# A minibinder against a bacterial toxin-antitoxin protein

The target is a protein from a bacterial toxin-antitoxin system, or possibly one domain of it. Its binding site combines beta strands and their adjoining loops with a helical stretch bearing both hydrophobic and charged side chains.

Target sequence: MNIIYATYNINHNSIVVYNYAGYFLRIDCNKAEEGLKTTPCSECALNALAIDEPFEYAKLYLEGNMQMWVDAEDSLELW

The binder has 94 residues and meets this site mainly through its first helix, a loop and a short strand.

Starting binder sequence: SNPLEATETVLLLMTLIFLLSDSPSDAKAQAAAMGLELTELEDSEAGFKRFKREAEENASDFTREVAAKAKALKKKKGGPLTAQEVAAVIREVQ

The two are predicted to dock like this:
Amino acid sequence: MNIIYATYNINHNSIVVYNYAGYFLRIDCNKAEEGLKTTPCSECALNALAIDEPFEYAKLYLEGNMQMWVDAEDSLELW
Amino acid sequence: SNPLEATETVLLLMTLIFLLSDSPSDAKAQAAAMGLELTELEDSEAGFKRFKREAEENASDFTREVAAKAKALKKKKGGPLTAQEVAAVIREVQ
Repeated sequence: MNIIYATYNINHNSIVVYNYAGYFLRIDCNKAEEGLKTTPCSECALNALAIDEPFEYAKLYLEGNMQMWVDAEDSLELW
Repeated sequence: SNPLEATETVLLLMTLIFLLSDSPSDAKAQAAAMGLELTELEDSEAGFKRFKREAEENASDFTREVAAKAKALKKKKGGPLTAQEVAAVIREVQ
């Protein structure tokens, strides 16, 4: 079963990934972002990513690349 | 040379949870160790066996290699793997 769907749940600040075959995986964004060093701008960018690109958010989390991504966003902010 | 697409990465993660686990409770503990919550819509035991079989049948050679290395690490550690540990195994195989 290779078709999956991801959506952002605003009420729980979480990403839910499931397939139509009957199971799902939840990423609690509060837990995923624990210890992350952000600015107001990179925090907004990350929140927008979770809402608009939930698979990309999940990939960053799973690969351990969230801090690097946030740092890149903040480096663009200095311009 | 191309990194995995985001959908492929998430599918790999879901697949690994089932490949690394021998029971519904084991799968939930493995997901929890990665900072994730696994929920099933059907009876936990029957649903788990079906999804694990599907994961085994549909796993790519890459996924099977990652699973084999992750299983060895899980056995050596004596418990479920964190997200960082799974990511490290994925990078090692890539």

All structures and effects on binding described here come from computation, not experiment. Each variant is made from the best design so far, called the incumbent, and is compared with it. Mutations always refer to the binder, and they are carried forward only when a variant becomes the new incumbent.

## The loop and the middle of helix 1

Q: What does Leu36Lys, in the loop before the binder's strand, do to predicted binding?

A: It is predicted to impair binding. Leucine rests against the target's Leu25, Ile27 and Tyr61, whereas lysine lies against Tyr61 and Leu62. The binder shifts, and its Glu37 loses both a backbone hydrogen bond and a salt bridge to target Arg26. A charged side chain probably suits this hydrophobic patch poorly.

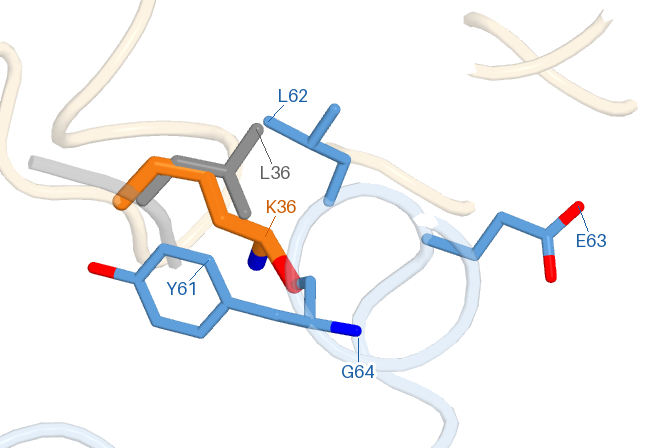
Leu36Lys, with the old binder laid onto the new pose, shows the old side chain in gray, the new one in orange and target Tyr61, Leu62, Glu63 and Gly64 in blue. These views use one predicted model apiece and draw its polar contacts as dashes; the text goes by what most predictions agree on, which may be fewer bonds.

Q: How does Val10Arg, in helix 1, compare with the incumbent?

A: It ranks far lower. Valine sits among the target's Ile4, Val17 and Phe55, and with arginine the binder can no longer be placed reliably. The likely difficulty is fitting a long, charged side chain into a small nonpolar pocket.

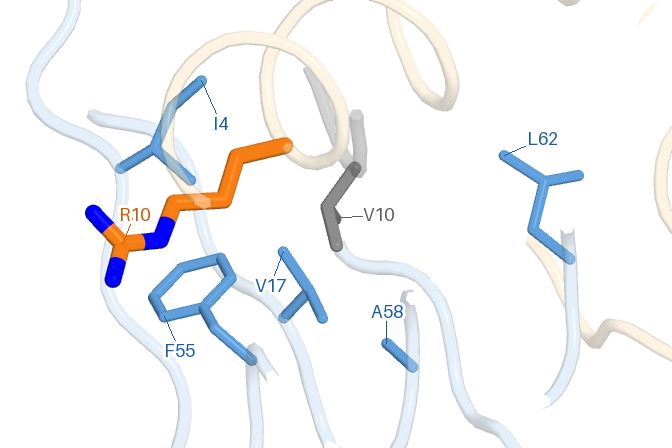
Val10Arg is shown with target Ile4, Val17, Phe55, Ala58 and Leu62.

Q: What happens with Val10Leu at the same position?

A: This variant ranks lower. Leucine keeps target Val17 and Phe55 and reaches Ala58, but gives up Ile4, while binder Leu36 loses touch with target Tyr61. Hydrophobicity alone seems insufficient here, and valine's compact, beta-branched shape may matter too.

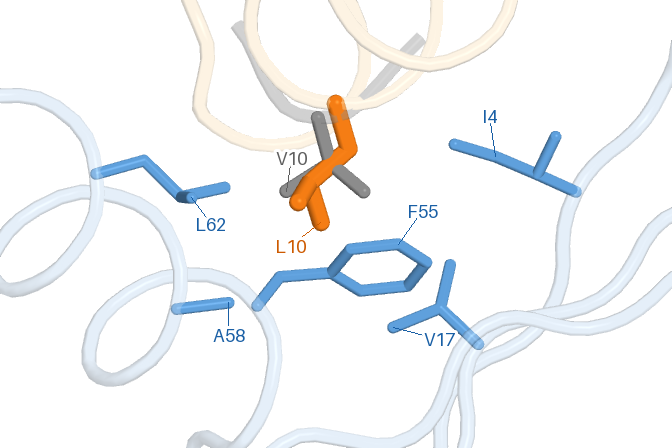
Val10Leu appears among target Ile4, Val17, Phe55, Ala58 and Leu62.

## The paired strands

Q: Where does Glu37Trp, on the binder's strand, rank?

A: It ranks lower than the incumbent. Tryptophan retains the backbone hydrogen bond to target Arg26 and spreads over Ile27, Asp28 and Lys31, but cannot form glutamate's salt bridge. Other losses include the backbone bond between binder Leu41 and target Gly22. The added surface apparently does not repay the lost polar interactions.

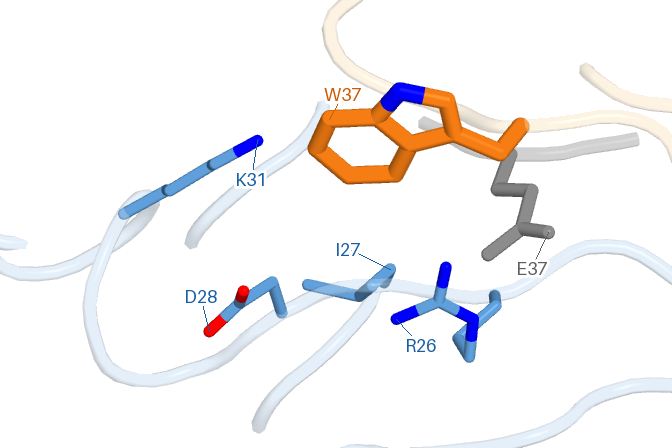
Glu37Trp is drawn beside target Arg26, Ile27, Asp28 and Lys31.

Q: How does Leu36Tyr + Glu37Tyr, where the loop meets the strand, fare?

A: The pair is predicted to impair binding. Binder Tyr36 keeps leucine's partners and adds target Arg26 and Leu62. Binder Tyr37 holds Arg26 only through the backbone, so the salt bridge is gone, as is the bond from binder Leu41 to target Gly22. This resembles Glu37Trp, though either mutation could contribute.

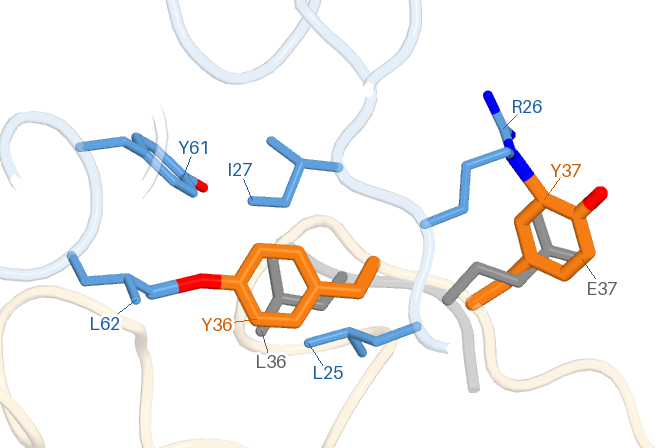
Leu36Tyr + Glu37Tyr is shown with target Leu25, Arg26, Ile27, Tyr61 and Leu62.

## Along helix 1

Q: What is the effect of Ala6Asp, near the start of helix 1?

A: It is predicted to impair binding greatly. Like alanine, aspartate lies against the target's Phe55, Glu56 and Lys59. It gains a salt bridge to Lys59 but brings its negative charge close to Glu56, and binder Leu36 parts from target Tyr61. Repulsion, extra bulk or both may outweigh the new ion pair.

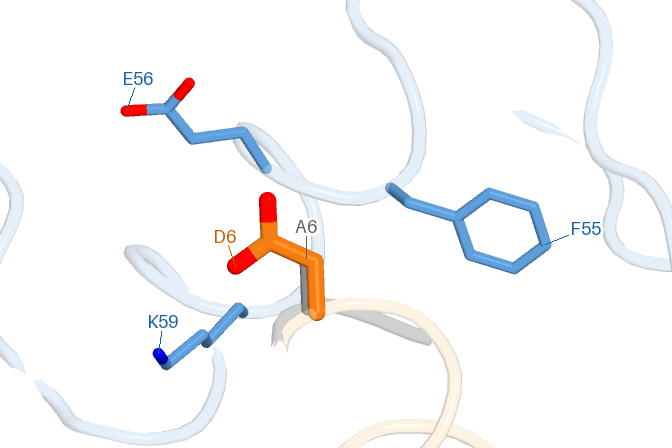
Ala6Asp appears beside target Phe55, Glu56 and Lys59.

Q: What follows from Ile17Met, farther along the helix?

A: The ranking is essentially unchanged, and the incumbent stays. Isoleucine touches target Leu25, while methionine finds no lasting partner on the target. That contact by itself therefore seems to contribute little.

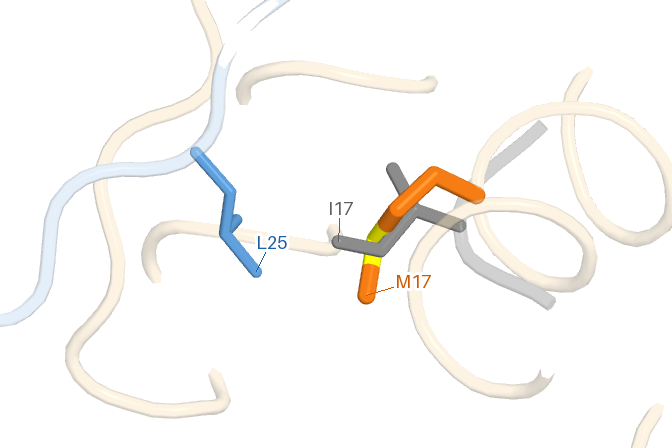
Ile17Met is drawn with target Leu25.

Q: How does Ile17Asn + Ala83Trp, in helices 1 and 5, compare?

A: It ranks lower. Asparagine gives up the contact with target Leu25. Where alanine only grazes target Tyr61 and Leu62, tryptophan leans on Leu62 and Glu63 and hydrogen-bonds to the Leu62 backbone. A polar residue in hydrophobic surroundings at binder position 17 may cost more than tryptophan adds, but their effects are not separated.

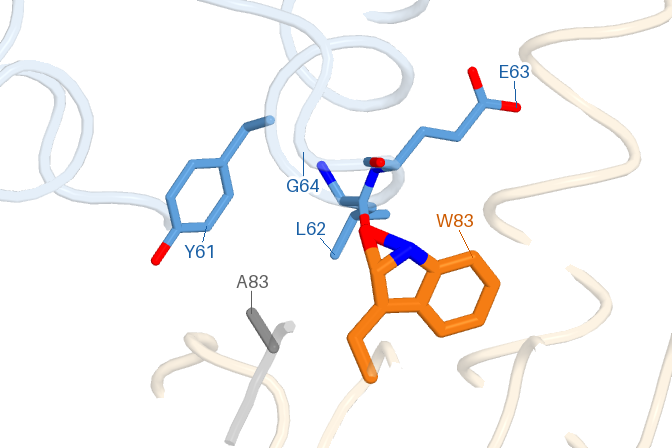
The Ala83Trp mutation is shown with target Tyr61, Leu62, Glu63 and Gly64.

Q: What does Met14Leu do in helix 1?

A: Predicted binding stays about the same, so methionine remains. It lightly brushes the target's Ile4, Val17, Tyr23 and Leu25, and leucine brushes only Ile4. Exchanging similar hydrophobic residues at such a loose contact appears to matter little.

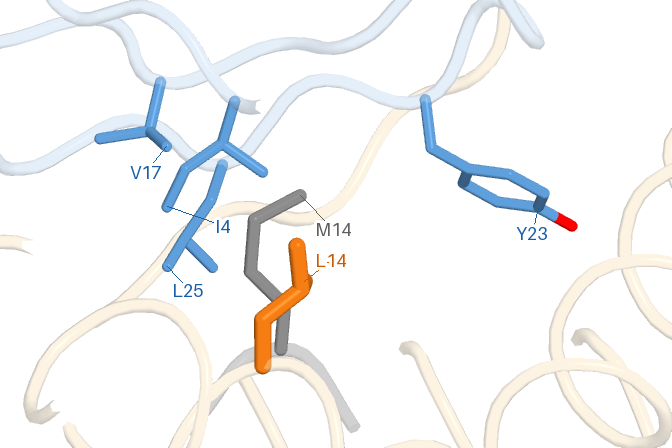
Met14Leu appears with target Ile4, Val17, Tyr23 and Leu25.

Q: Where does Val10Tyr, one helical turn earlier, rank?

A: It ranks far lower. Valine's fit against target Ile4, Val17 and Phe55 gives way to a complex with no dependable arrangement. Arginine, leucine and tyrosine differ chemically but are all larger than valine, which suggests that room is limited.

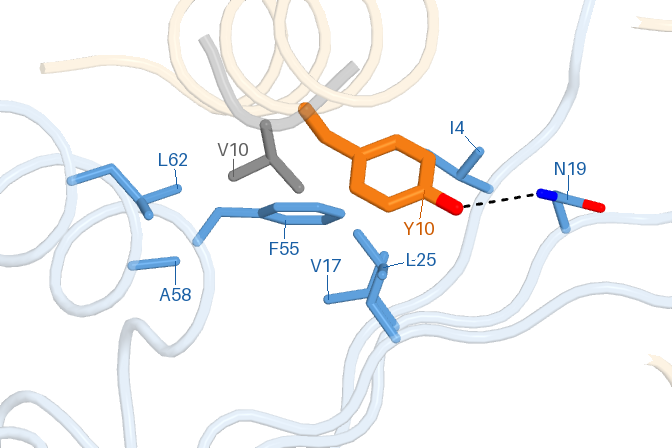
Val10Tyr is drawn among target residues including Ile4, Val17, Leu25 and Phe55.

Q: How does Ala6Leu, early in the same helix, fare?

A: This mutation is predicted to impair binding severely. Leucine meets the same target residues as alanine, Phe55, Glu56 and Lys59, but neighboring binder Thr7 loses its contact with Phe55. Since both a charged and a nonpolar replacement fare badly, size is the likeliest shared cause.

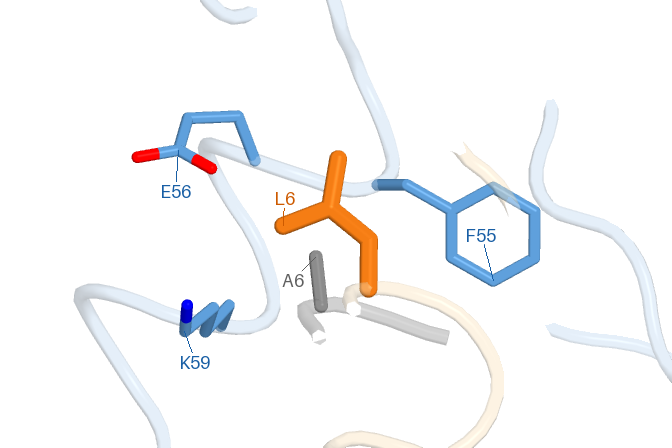
Ala6Leu is shown against target Phe55, Glu56 and Lys59.

## The strand and its approach

Q: What happens with Leu36Val in the loop?

A: It is predicted to improve binding and becomes the incumbent. Of leucine's target partners, Leu25, Ile27 and Tyr61, valine keeps only Ile27, while binder Thr9 gains a contact with target Glu63. The local contacts do not explain the gain, though a smaller residue might let helix 1 settle more favorably.

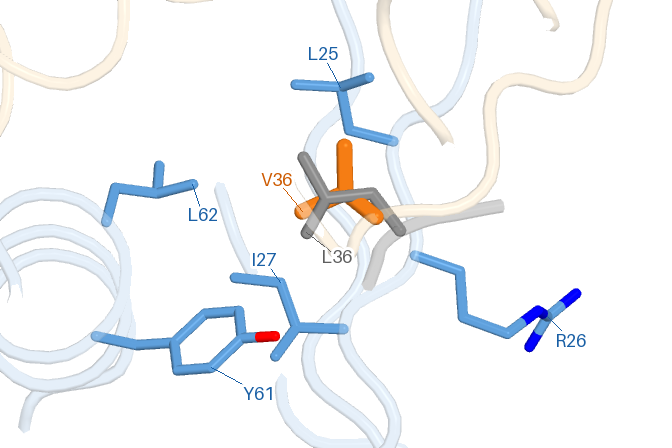
Leu36Val appears with target Leu25, Arg26, Ile27, Tyr61 and Leu62.

Q: What is the effect of Ile17Thr + Glu37Gly, in helix 1 and the strand?

A: The variant ranks lower than the new incumbent. Threonine loses isoleucine's contact with target Leu25, and glycine keeps the backbone bond to target Arg26 without the salt bridge. Glycine's flexibility may also loosen the strand. Every replacement of binder Glu37 removes that bridge and ranks lower, but here threonine may share the responsibility.

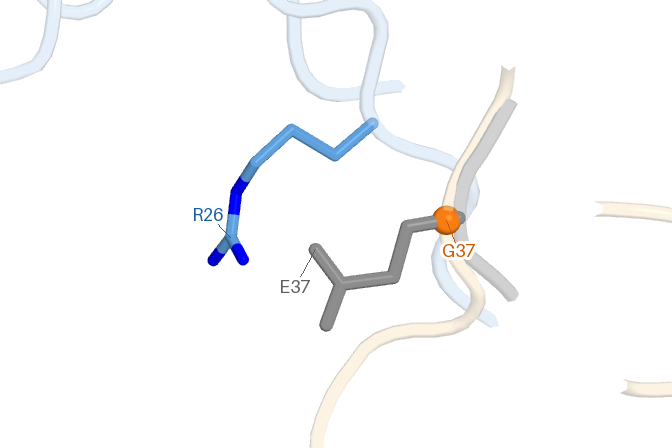
The Glu37Gly mutation is drawn beside target Arg26.

Q: How does Glu40Leu, at the strand's far end, compare?

A: It ranks far higher, and the incumbent now carries Leu36Val + Glu40Leu. Glutamate lies against target Tyr23 and hydrogen-bonds to it. Leucine keeps the contact without that bond, and binder Arg50 gains a hydrogen bond to the backbone of target Ala21. The aromatic ring may prefer a nonpolar neighbor, which avoids the cost of stripping water from a carboxylate.

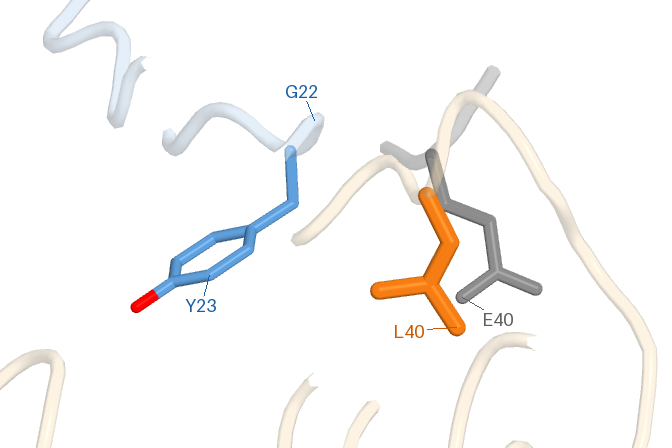
Glu40Leu is shown with target Gly22 and Tyr23.

## The rim of helix 1

Q: What does Glu5Asn, near the binder's amino terminus, do?

A: It makes no appreciable difference to the ranking and is not kept. Glutamate has no persistent contact with the target, and asparagine only skims target Lys59, as might be expected of a peripheral position.

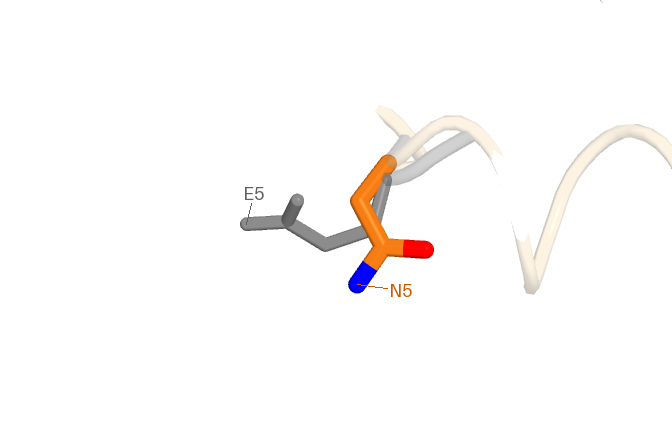
Glu5Asn is shown with no target residue near enough to be drawn.

## Around target Tyr23, Leu25 and Leu62

Q: Where does Val36Met + Leu38Phe, in the loop and strand, rank?

A: It ranks far lower. In this incumbent, valine touches target Leu25 and Ile27; methionine keeps both and extends to Leu62. Phenylalanine, like leucine, meets target Tyr23 and Leu25. The losses lie elsewhere: binder Gly35 and Arg50 lose hydrogen bonds to target Tyr61 and Ala21, respectively, and binder Leu40 leaves target Tyr23. The added bulk may pry neighboring contacts apart.

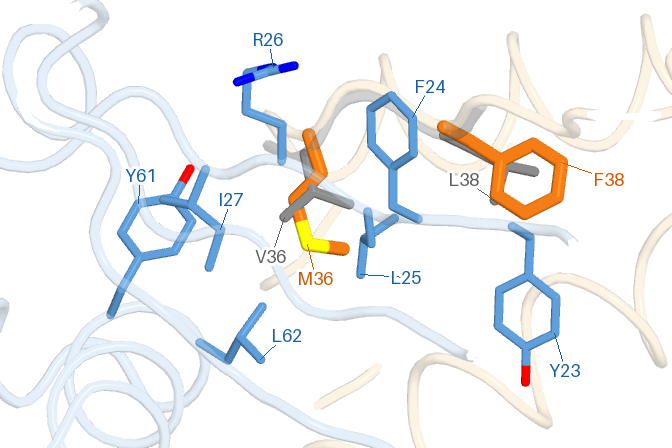
Val36Met + Leu38Phe appears with target residues including Tyr23, Leu25, Ile27, Tyr61 and Leu62.

Q: What happens with Leu38Phe alone?

A: It is predicted to impair binding, though less than the pair does. Phenylalanine keeps target Leu25 but loses Tyr23, and the bond from binder Arg50 to target Ala21 again disappears. Leucine seems the better fit, and the comparison suggests that Val36Met adds a penalty, at least alongside phenylalanine.

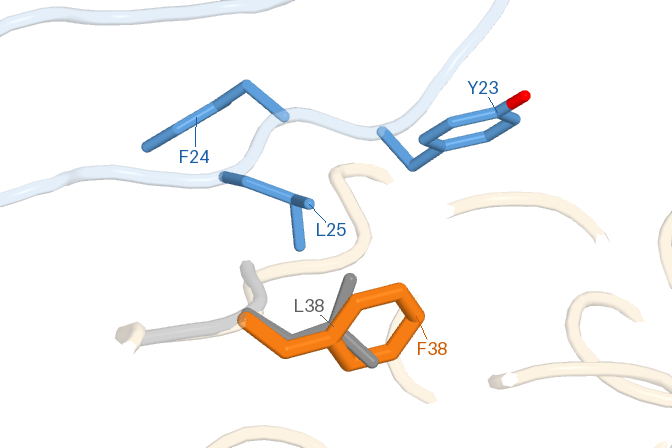
Leu38Phe is drawn beside target Tyr23, Phe24 and Leu25.

Q: How does Leu13Tyr + Phe51Ile, in helices 1 and 3, fare?

A: The pair is predicted to improve binding, and both mutations join the incumbent. Tyrosine rests on target Leu62 as leucine does. Isoleucine keeps phenylalanine's contact with target Tyr23 but drops Ala21 and Gly22. Binder Ser1 gains a hydrogen bond to target Glu56, while binder Leu40 slips off target Tyr23. These mixed changes offer no clear explanation, and neither mutation can be credited alone.

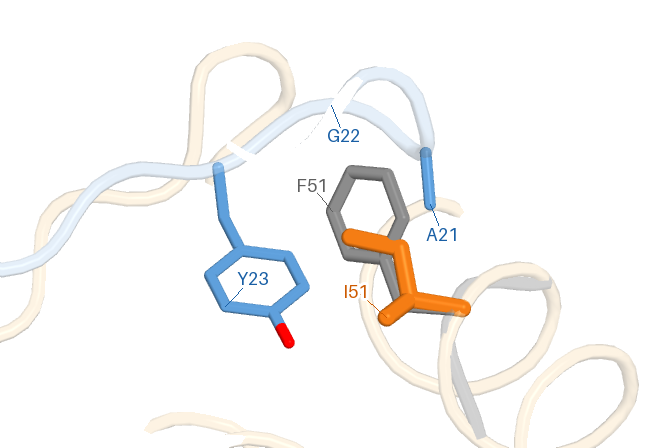
The Phe51Ile mutation is shown with target Ala21, Gly22 and Tyr23.

## The whole interface

The best design overall carries Leu13Tyr + Leu36Val + Glu40Leu + Phe51Ile. It ranks far higher than the starting binder, and its interface is predicted with confidence.

Final binder sequence: SNPLEATETVLLYMTLIFLLSDSPSDAKAQAAAMGVELTLLEDSEAGFKRIKREAEENASDFTREVAAKAKALKKKKGGPLTAQEVAAVIREVQ

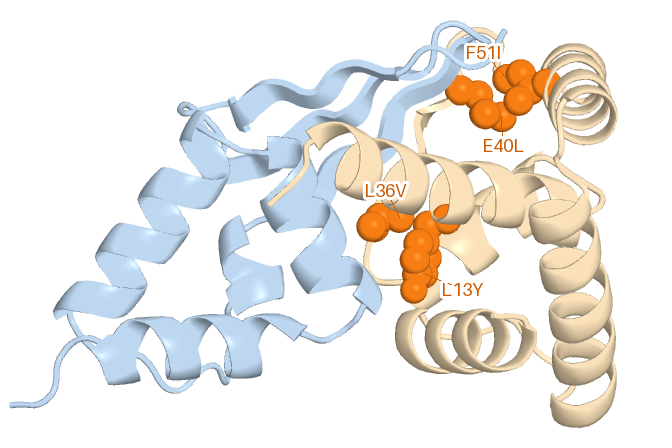
The whole final complex has the target in pale blue and the binder in pale orange, with side chains that differ from the start as orange spheres.

The predictions favor a binder that lays a closely fitting helix across the target's hydrophobic surface. Binder position 6 wants a small residue such as alanine against target Phe55, Glu56 and Lys59, and position 10 wants valine among target Ile4, Val17 and Phe55. Binder positions 5, 14 and 17 each tolerate a modest substitution, although polar residues at 17 appear only in paired mutations that rank lower.

They also favor a strand whose backbone pairs with target Gly22, Phe24 and Arg26 through binder Leu41, Thr39 and Glu37. Along this part of the binder, the preferred side chains are a compact valine at 36, glutamate at 37 for the salt bridge, and leucine at both 38 and 40. Binder Tyr13 and Ile51 are supported as a pair. The changes to avoid are extra bulk or charge at binder positions 6 and 10, long or charged side chains at 36, loss of the acid at 37, and phenylalanine at 38. On this target, a side chain that touches more surface often ranks lower when the contacts around it give way.